Tuning a nanobody against an anti-sigma factor antagonist

A helical glutamate, hydrogen-bonded by the backbone of the nanobody's CDR2, is the most distinctive residue of this site on the anti-sigma factor antagonist from a Rhodothermaceae bacterium. Every structure and binding verdict here comes from computation, with no experiment behind it.

Target sequence: MSLNITWEFEDGIRVALLNGRVDSRNALLFKETVVGELEGDDRALILDFVSLDYISSAGLRVVLELAKLYSAPRQFLICGLSSAVQEVFEISGFTQIIKIYKTLEQARDSL

Starting nanobody: DVQLQASGGGSVQAGGSLRLSCVASQNIENILVMGWYRQVPGSQRERVALIGKSLIEIAGSVEGRFTISRDNAKNSIYLQMNNLKPEDSAVYYCRAASYGIYWGQGTQVTVSS

Predicted structure:
């Protein structure tokens, strides 16, 4: 029903495993939870959408804000988008700003 | 840039209380997440508590004993530490996360048996 985030960390790569839903009611909590977990010497942040059932426009705006906050030389990556969510990212122009991979393994291998 | 000034440390006996304060140089309503970390010499900094507009997290090791709060009017966050134990002895640092990550100067907390 709500959003739950679990975390993986290895070799400077931090992974947010998103579970549930992001909507206007929890978008701010989503942003703050991710920002609270960041470390200054991390080299990459990956958002894994495999278990995310839904994301609203407010949630998509948070993803864009996180991409801006976690900018070069650090990398910001997304993986595991459903076909429907992938299409929204493409129409919104997010694929021109954010590197998106089919799987977490592929995202990790790109680093 | 955000400048942070932490204060309120000191020496107390086990079972005692302390309240740490952290004052930010700018309006904390514009800071996404603030928090308290602690560090014992030779160890990594450990997260103690985080606070945002929607977020409140307390580390499990201090849950029920420590609380974090925010006072926007004073541009400050606070860590109320109750029922202190010797293992809580550390340098406590205030942290702010926005477009960057900023740390305050530490304040020493020493808890005697």
């Amino acid at each position: 029903m709500s959003l739950n985030i679990t975390w993986e960390f290895e070799d400077g790569i931090r992974v947010a495993l998103l579970n549930g839903r992001v909507d206007s009611r929890n978008a701010l909590l989503f942003k703050e939870t991710v920002v609270g977990e960041l470390e200054g010497d991390d080299r990459a942040l990956i958002l894994d959408f495999v278990s995310l059932d839904y994301i609203s426009s407010a949630g998509l705006r948070v993803v864009l804000e996180l991409a801006k906050l976690y900018s070069a030389p650090r990398q910001f990556l997304i993986c595991g988008l459903s076909s429907a969510v992938q299409e929204v990212f493409e129409i919104s122009g997010f694929t021109q700003i954010i590197k998106i991979y089919k799987t977490l393994e592929q995202a990790r291998d790109s680093l | 840039d955000v400048q942070l000034q932490a204060s309120g440390g000191g020496s107390v006996q086990a079972g005692g209380s302390l309240r740490l304060s952290c004052v930010a140089s700018q309006n904390i309503e514009n800071i996404l997440v603030m928090g308290w970390y602690r560090q014992v010499p030779g160890s990594q900094r450990e997260r103690v508590a985080l606070i945002g507009k929607s977020l409140i997290e307390i580390a499990g090791s201090v849950e029920g004993r420590f609380t974090i709060s925010r006072d926007n009017a004073k541009n400050s966050i606070y860590l109320q530490m109750n029922n202190l134990k010797p293992e809580d002895s550390a340098v406590y640092y205030c942290r702010a996360a926005s477009y960057g990550i900023y740390w305050g100067q530490g304040t020493q907390v020493t808890v005697s048996s």

Numbering runs sequentially along each chain, without an antibody scheme. The glutamate is target Glu32, and its partners are binder residues 53 to 55. CDR1 lies against the same helix, while CDR3 reaches the following loop and target Leu69. Each mutant is built on and compared with the template, the best design so far.

Leu50Phe enlarges a CDR2 leucine that rests on target Gly36. The predicted affinity declines from the template's. The ring still meets only Gly36, so it probably adds bulk where the helix already sits close.

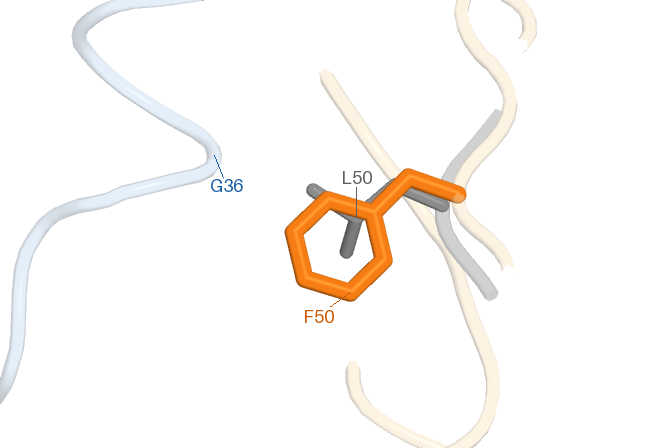
Leu50Phe beside target Gly36, with the old side chain gray, the new one orange and the target blue. The close-ups each come from a single predicted structure, whose polar contacts are dashed; a bond that most other predictions lack is treated as absent in the text.

Tyr99Trp changes a CDR3 tyrosine lying against target Leu69. With this replacement, predicted binding appears unaffected, and the tyrosine stays. Tryptophan touches the same leucine, apparently finding no use for its extra surface.

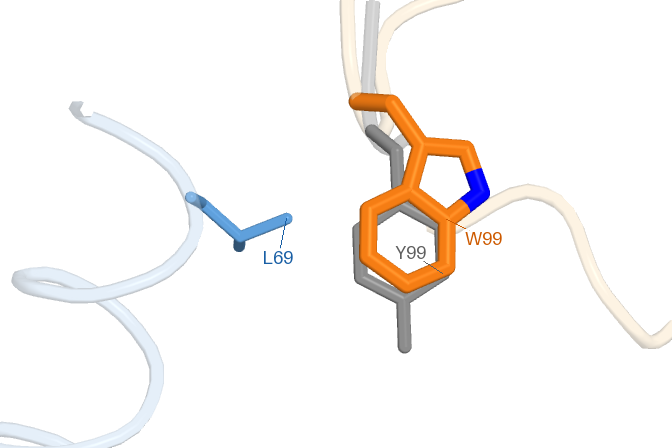
Tyr99Trp beside target Leu69.

Leu32Trp comes paired with Arg95Trp. The CDR1 leucine touches target Lys31, Val35 and Leu69, and the CDR3 arginine hydrogen-bonds to the backbone of target Leu38. The pair makes a worse predicted binder. Trp32 adds target Glu65, while Trp95 trades the hydrogen bond for contact with Val35. Binder Tyr99 shifts to target Glu65 and Lys68, and binder Ile101 leaves target Leu38 and Glu39, suggesting that CDR3 is unseated.

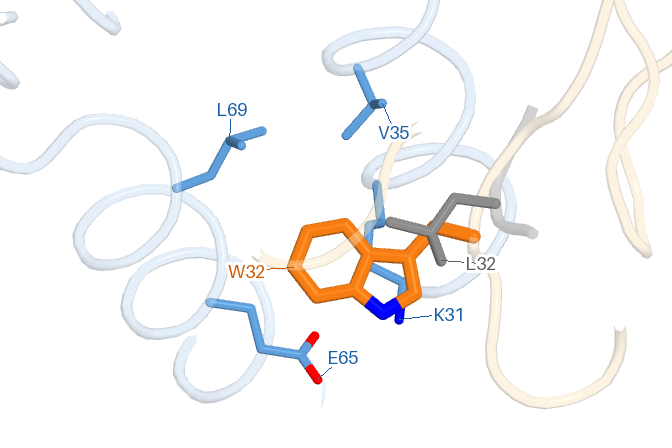
Leu32Trp with target Lys31, Val35, Glu65 and Leu69.

Val33Met and Ile101Gly alter a CDR1 valine seated on target Glu32, Val35 and Gly36, and a CDR3 isoleucine on target Leu38 and Glu39. Predicted affinity falls far below the template's. No reliable bound arrangement emerges, so there are no new contacts to read. Crowding by methionine and the missing side chain at 101 are both plausible causes.

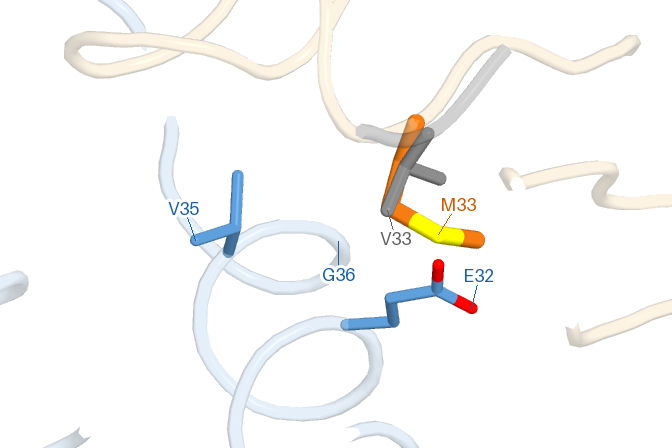
Val33Met with target Glu32, Val35 and Gly36.

Val33Ala shortens that same valine on the target helix. With alanine here, modelled binding appears greatly diminished. It only grazes target Glu32 and Gly36, and a new contact between binder Ala97 and target Val35 does not compensate. Valine's methyl groups probably fill the space beside the glycine.

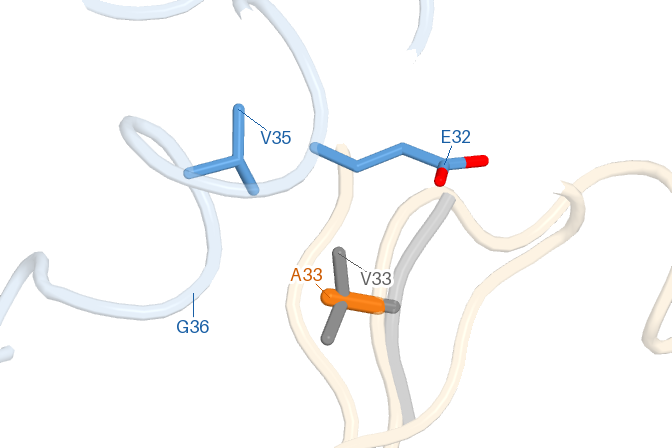
Val33Ala with target Glu32, Val35 and Gly36.

Ile101Phe puts an aromatic ring where isoleucine meets target Leu38 and Glu39. The result is a better predicted binder, which becomes the template. Phenylalanine keeps both contacts and adds target Gly40. A flat ring likely suits a loop where glycine leaves the backbone exposed.

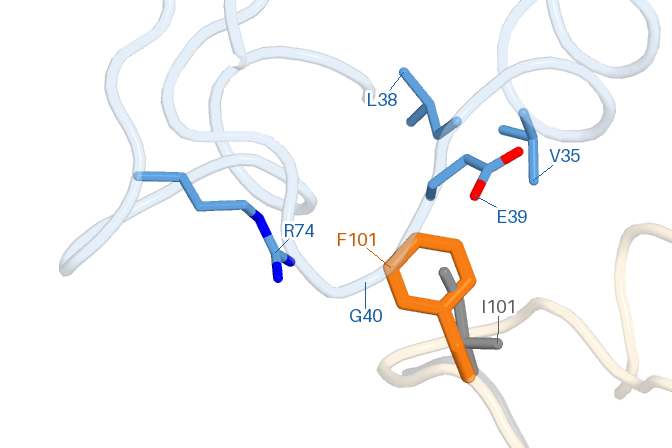
Ile101Phe with target Val35, Leu38, Glu39, Gly40 and Arg74.

Ser54Asn changes a CDR2 serine that touches target Leu28 and Leu29 and bonds to Glu32 through its own backbone. Computed affinity drops from the template's. The contacts are unchanged and do not explain this, though a larger polar group may sit poorly against leucines.

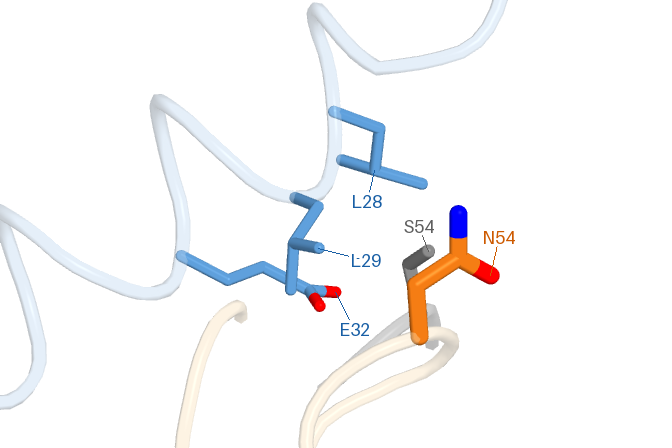
Ser54Asn with target Leu28, Leu29 and Glu32.

Val33Ile adds one carbon to the valine over target Glu32, Val35 and Gly36. In its presence, predicted binding appears diminished. Isoleucine reaches the same residues. Since alanine also loses, the space seems closely matched to valine.

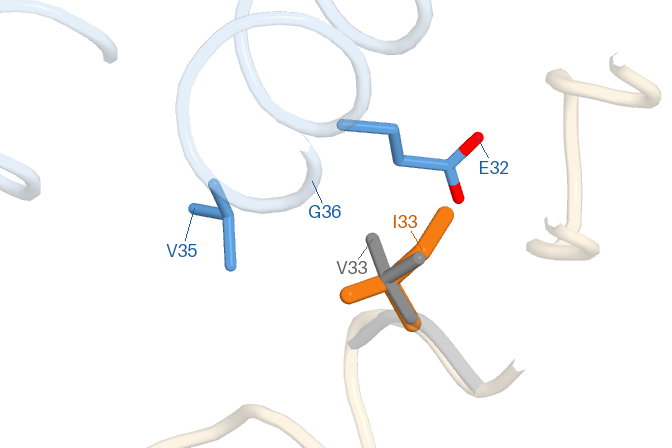
Val33Ile with target Glu32, Val35 and Gly36.

Arg95Tyr and Phe101Trp change the arginine bonded to target Leu38 and the ring covering target Leu38 through Gly40. Together they give a far worse predicted binder. Tyrosine retains the hydrogen bond, and tryptophan leaves Glu39 while gaining target Tyr70 and Arg74. These contacts do not explain so large a drop, though lost charge or excess bulk might.

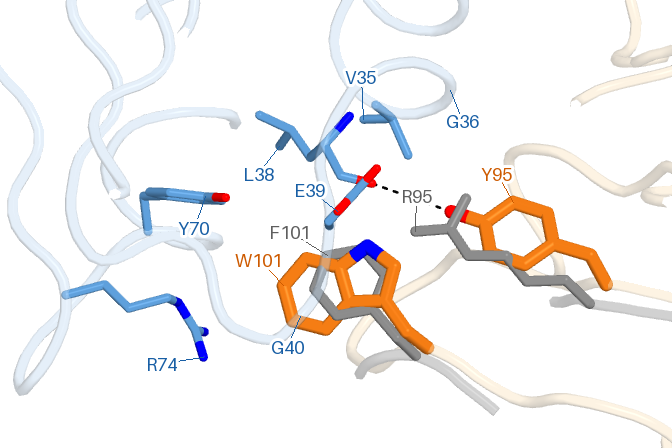
Phe101Trp and Arg95Tyr with target Val35, Gly36, Leu38 through Gly40, Tyr70 and Arg74.

Leu32Trp now comes alone, in a template where the leucine touches only target Val35. Predicted affinity shows no real departure, so leucine stays. Tryptophan adds target Lys31, Glu65 and Leu69, and binder Arg95 and Phe101 gain contacts, but binder Tyr99 loses Leu69. This points to Arg95Trp as the likelier problem in the earlier pairing, although the templates differ.

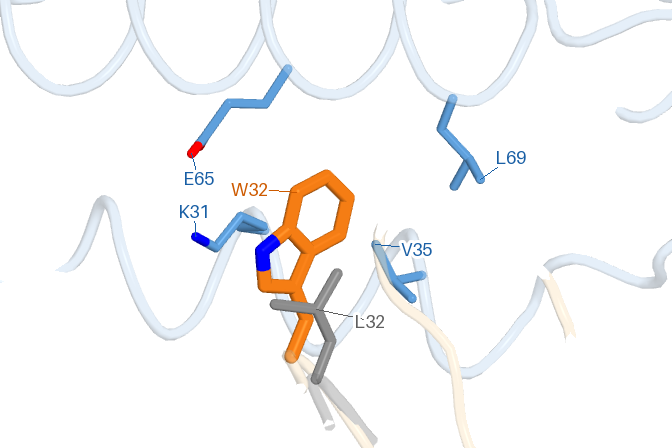
Leu32Trp with target Lys31, Val35, Glu65 and Leu69.

Leu32Ile and Ser54Ala change the leucine on target Val35 and the serine against target Leu28 and Leu29. With both present, predicted binding appears enhanced, and both enter the template. Ile32 adds target Lys31 and Glu32, while Ala54 keeps the serine's contacts, including the backbone bond. Isoleucine may fit the helix more closely, and a methyl may suit the leucines, but the credit cannot be divided.

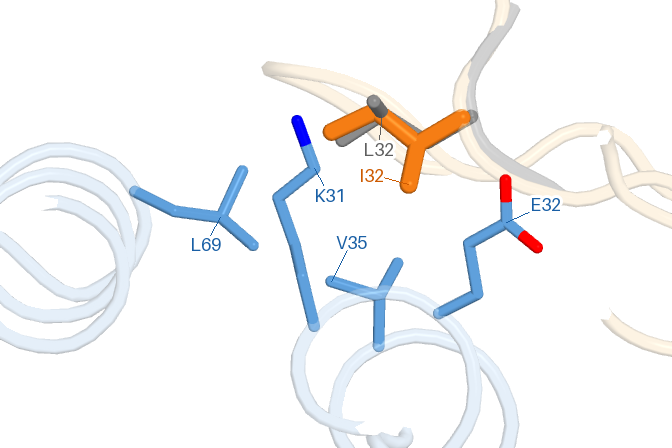
Leu32Ile with target Lys31, Glu32, Val35 and Leu69.

Leu55Arg and Phe101His replace a CDR2 leucine on target Leu29 and Glu32, and the ring now on target Leu38, Gly40 and Tyr70. This mutant is a far worse binder by prediction. Arg55 keeps its backbone bond to Glu32 but stops packing there, and hydrogen-bonds to target Thr33. His101 exchanges Tyr70 for Glu39. Either position may need its hydrophobic surface more than a polar group.

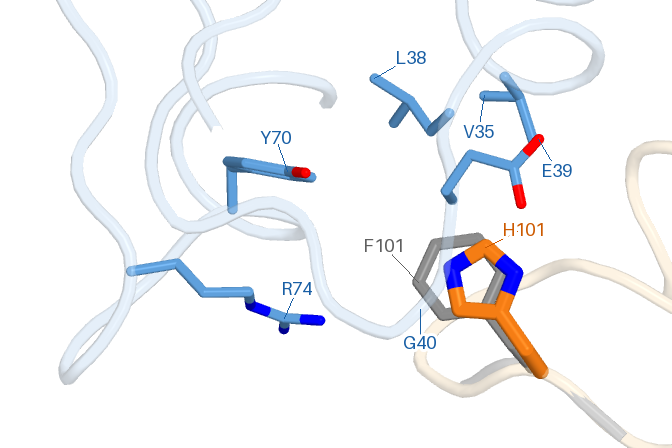
Phe101His with target Val35, Leu38 through Gly40, Tyr70 and Arg74.

Ala54Gly removes the methyl against target Leu28 and Leu29, while Ser98Asp changes a CDR3 serine that just brushes target Leu69. Expected affinity declines from the template's. Gly54 holds its backbone bond but loses both leucines, and Asp98 remains peripheral. Lost packing and a looser CDR2 are plausible reasons, although the aspartate could contribute.

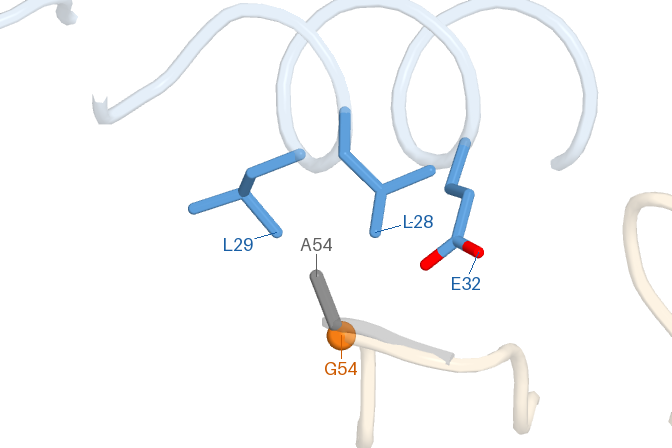
Ala54Gly with target Leu28, Leu29 and Glu32.

Tyr99Asp swaps the ring on target Leu69 for a short acid. With aspartate present, modelled binding appears enhanced, and this becomes the template. Asp99 hardly reaches target Leu69 and Tyr70, but the backbone of binder Ser98 now hydrogen-bonds to Tyr70. The benefit is probably indirect, with a smaller residue letting CDR3 settle.

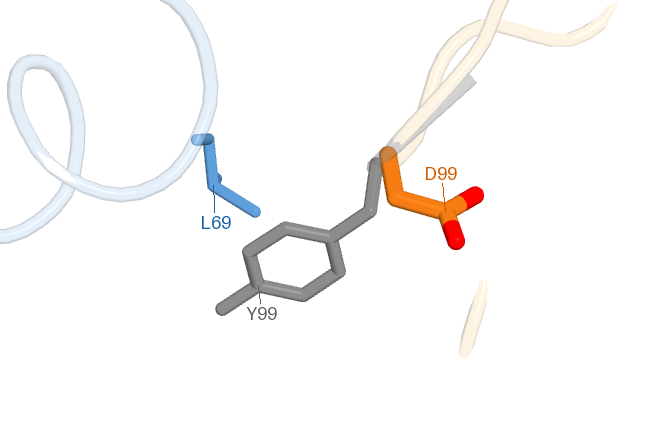
Tyr99Asp beside target Leu69.

Ala54Met and Phe101Gln alter the alanine on target Leu28 and Leu29 and the ring spanning target Leu38, Glu39, Gly40 and Tyr70. The prediction is a worse binder. Methionine keeps alanine's contacts, whereas glutamine merely skims target Val35, Leu38 and Gly40, and binder Ser98 loses its bond. The missing ring is the likelier cause, though it is not tested separately here.

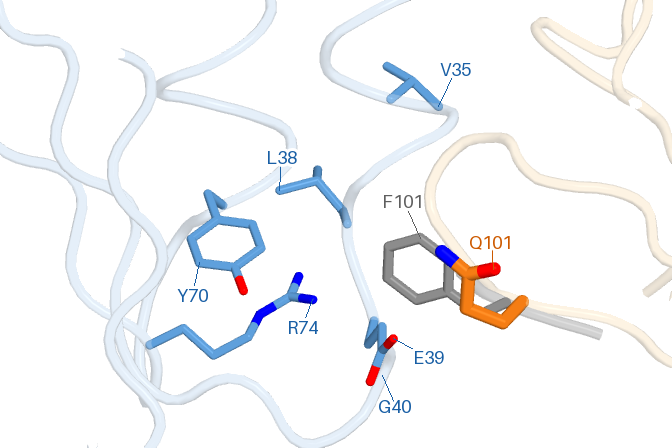
Phe101Gln with target Val35, Leu38 through Gly40, Tyr70 and Arg74.

Ser98Arg replaces the serine whose backbone bonds to target Tyr70. Predicted affinity falls below the template's. The bond disappears, and arginine makes only glancing contact with target Leu69. A long side chain can disturb even a backbone interaction, presumably by shifting the loop.

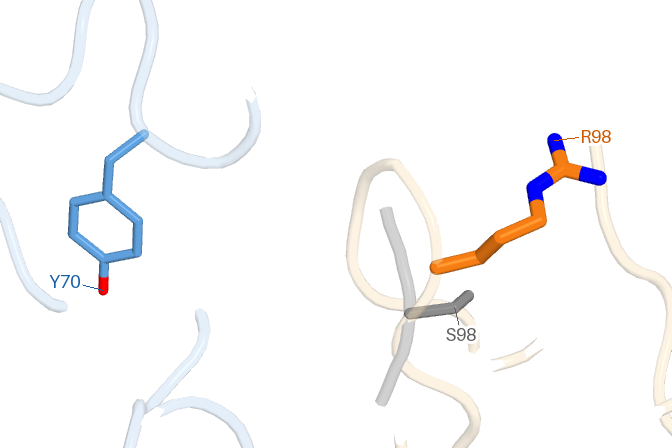
Ser98Arg beside target Tyr70.

Lys53Ser and Phe101Val shorten a CDR2 lysine, whose backbone bonds to target Glu32, and the ring on the target loop and Tyr70. In their presence, computed binding appears diminished. Ser53 preserves its bond, but Val101 retains only target Glu39 and Gly40, and binder Ser98 lets go of Tyr70. New contacts elsewhere, including a backbone bond from binder Asp99 to target Arg74, apparently cannot compensate. Losing the lysine may matter too.

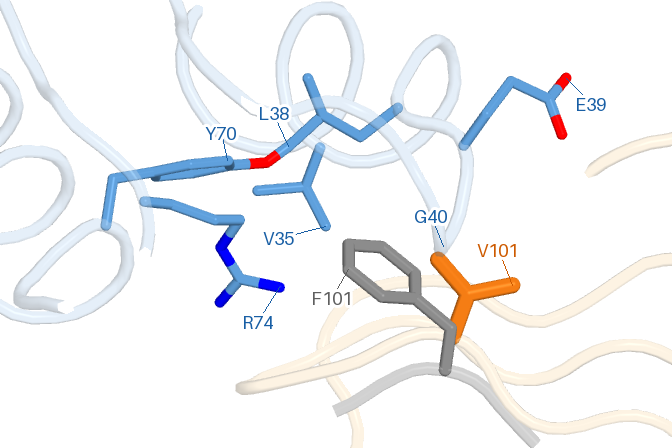
Phe101Val with target Val35, Leu38 through Gly40, Tyr70 and Arg74.

Phe101Arg alone replaces the ring on target Leu38, Glu39, Gly40 and Tyr70. It gives a worse predicted binder. Arginine rests only on Gly40 and lies near target Arg74, and the bond from binder Ser98 is lost again. Charge repulsion and reduced packing probably both count.

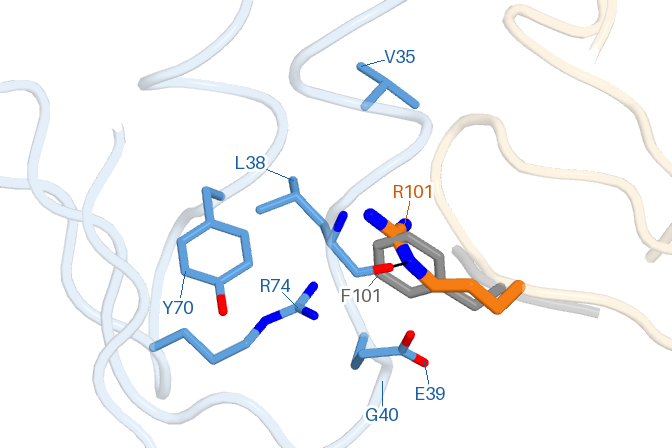
Phe101Arg with target Val35, Leu38 through Gly40, Tyr70 and Arg74.

The best design overall carries Leu32Ile, Ser54Ala, Tyr99Asp and Ile101Phe. It is predicted to bind far better than the starting nanobody, and its interface is modelled with confidence.

Final sequence: DVQLQASGGGSVQAGGSLRLSCVASQNIENIIVMGWYRQVPGSQRERVALIGKALIEIAGSVEGRFTISRDNAKNSIYLQMNNLKPEDSAVYYCRAASDGFYWGQGTQVTVSS

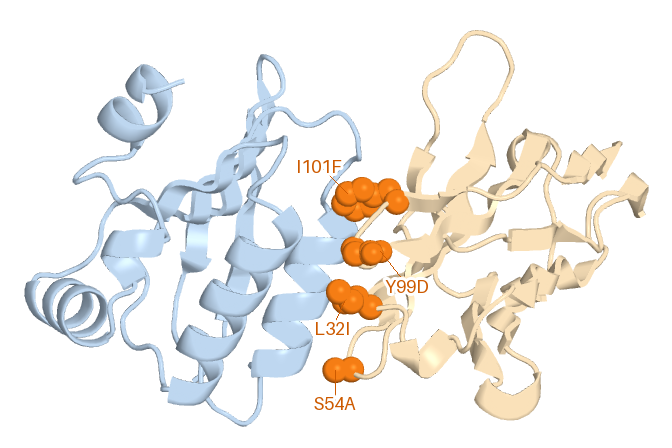
The final complex, with the target pale blue, the binder pale orange and the changed side chains as orange spheres.

Along the target helix, the predictions favor compact hydrophobic side chains on the binder: valine at 33, leucine at 50 and, on the evidence of paired replacements, isoleucine at 32, alanine at 54 and leucine at 55. The favored design keeps the CDR2 backbone bonded to target Glu32 and binder Arg95 bonded to the backbone of target Leu38. Framework Arg47, never varied, bonds to the backbone of target Gly36 and forms a salt bridge with Glu37.

In CDR3, the predictions favor phenylalanine at 101 across the target loop and Tyr70, with serine at 98 and aspartate at 99 allowing a backbone bond to that tyrosine. They argue against resizing binder Val33, adding bulk at 50, 54 or 98, putting aromatics at 95, and making 101 small, polar or positively charged beside target Arg74.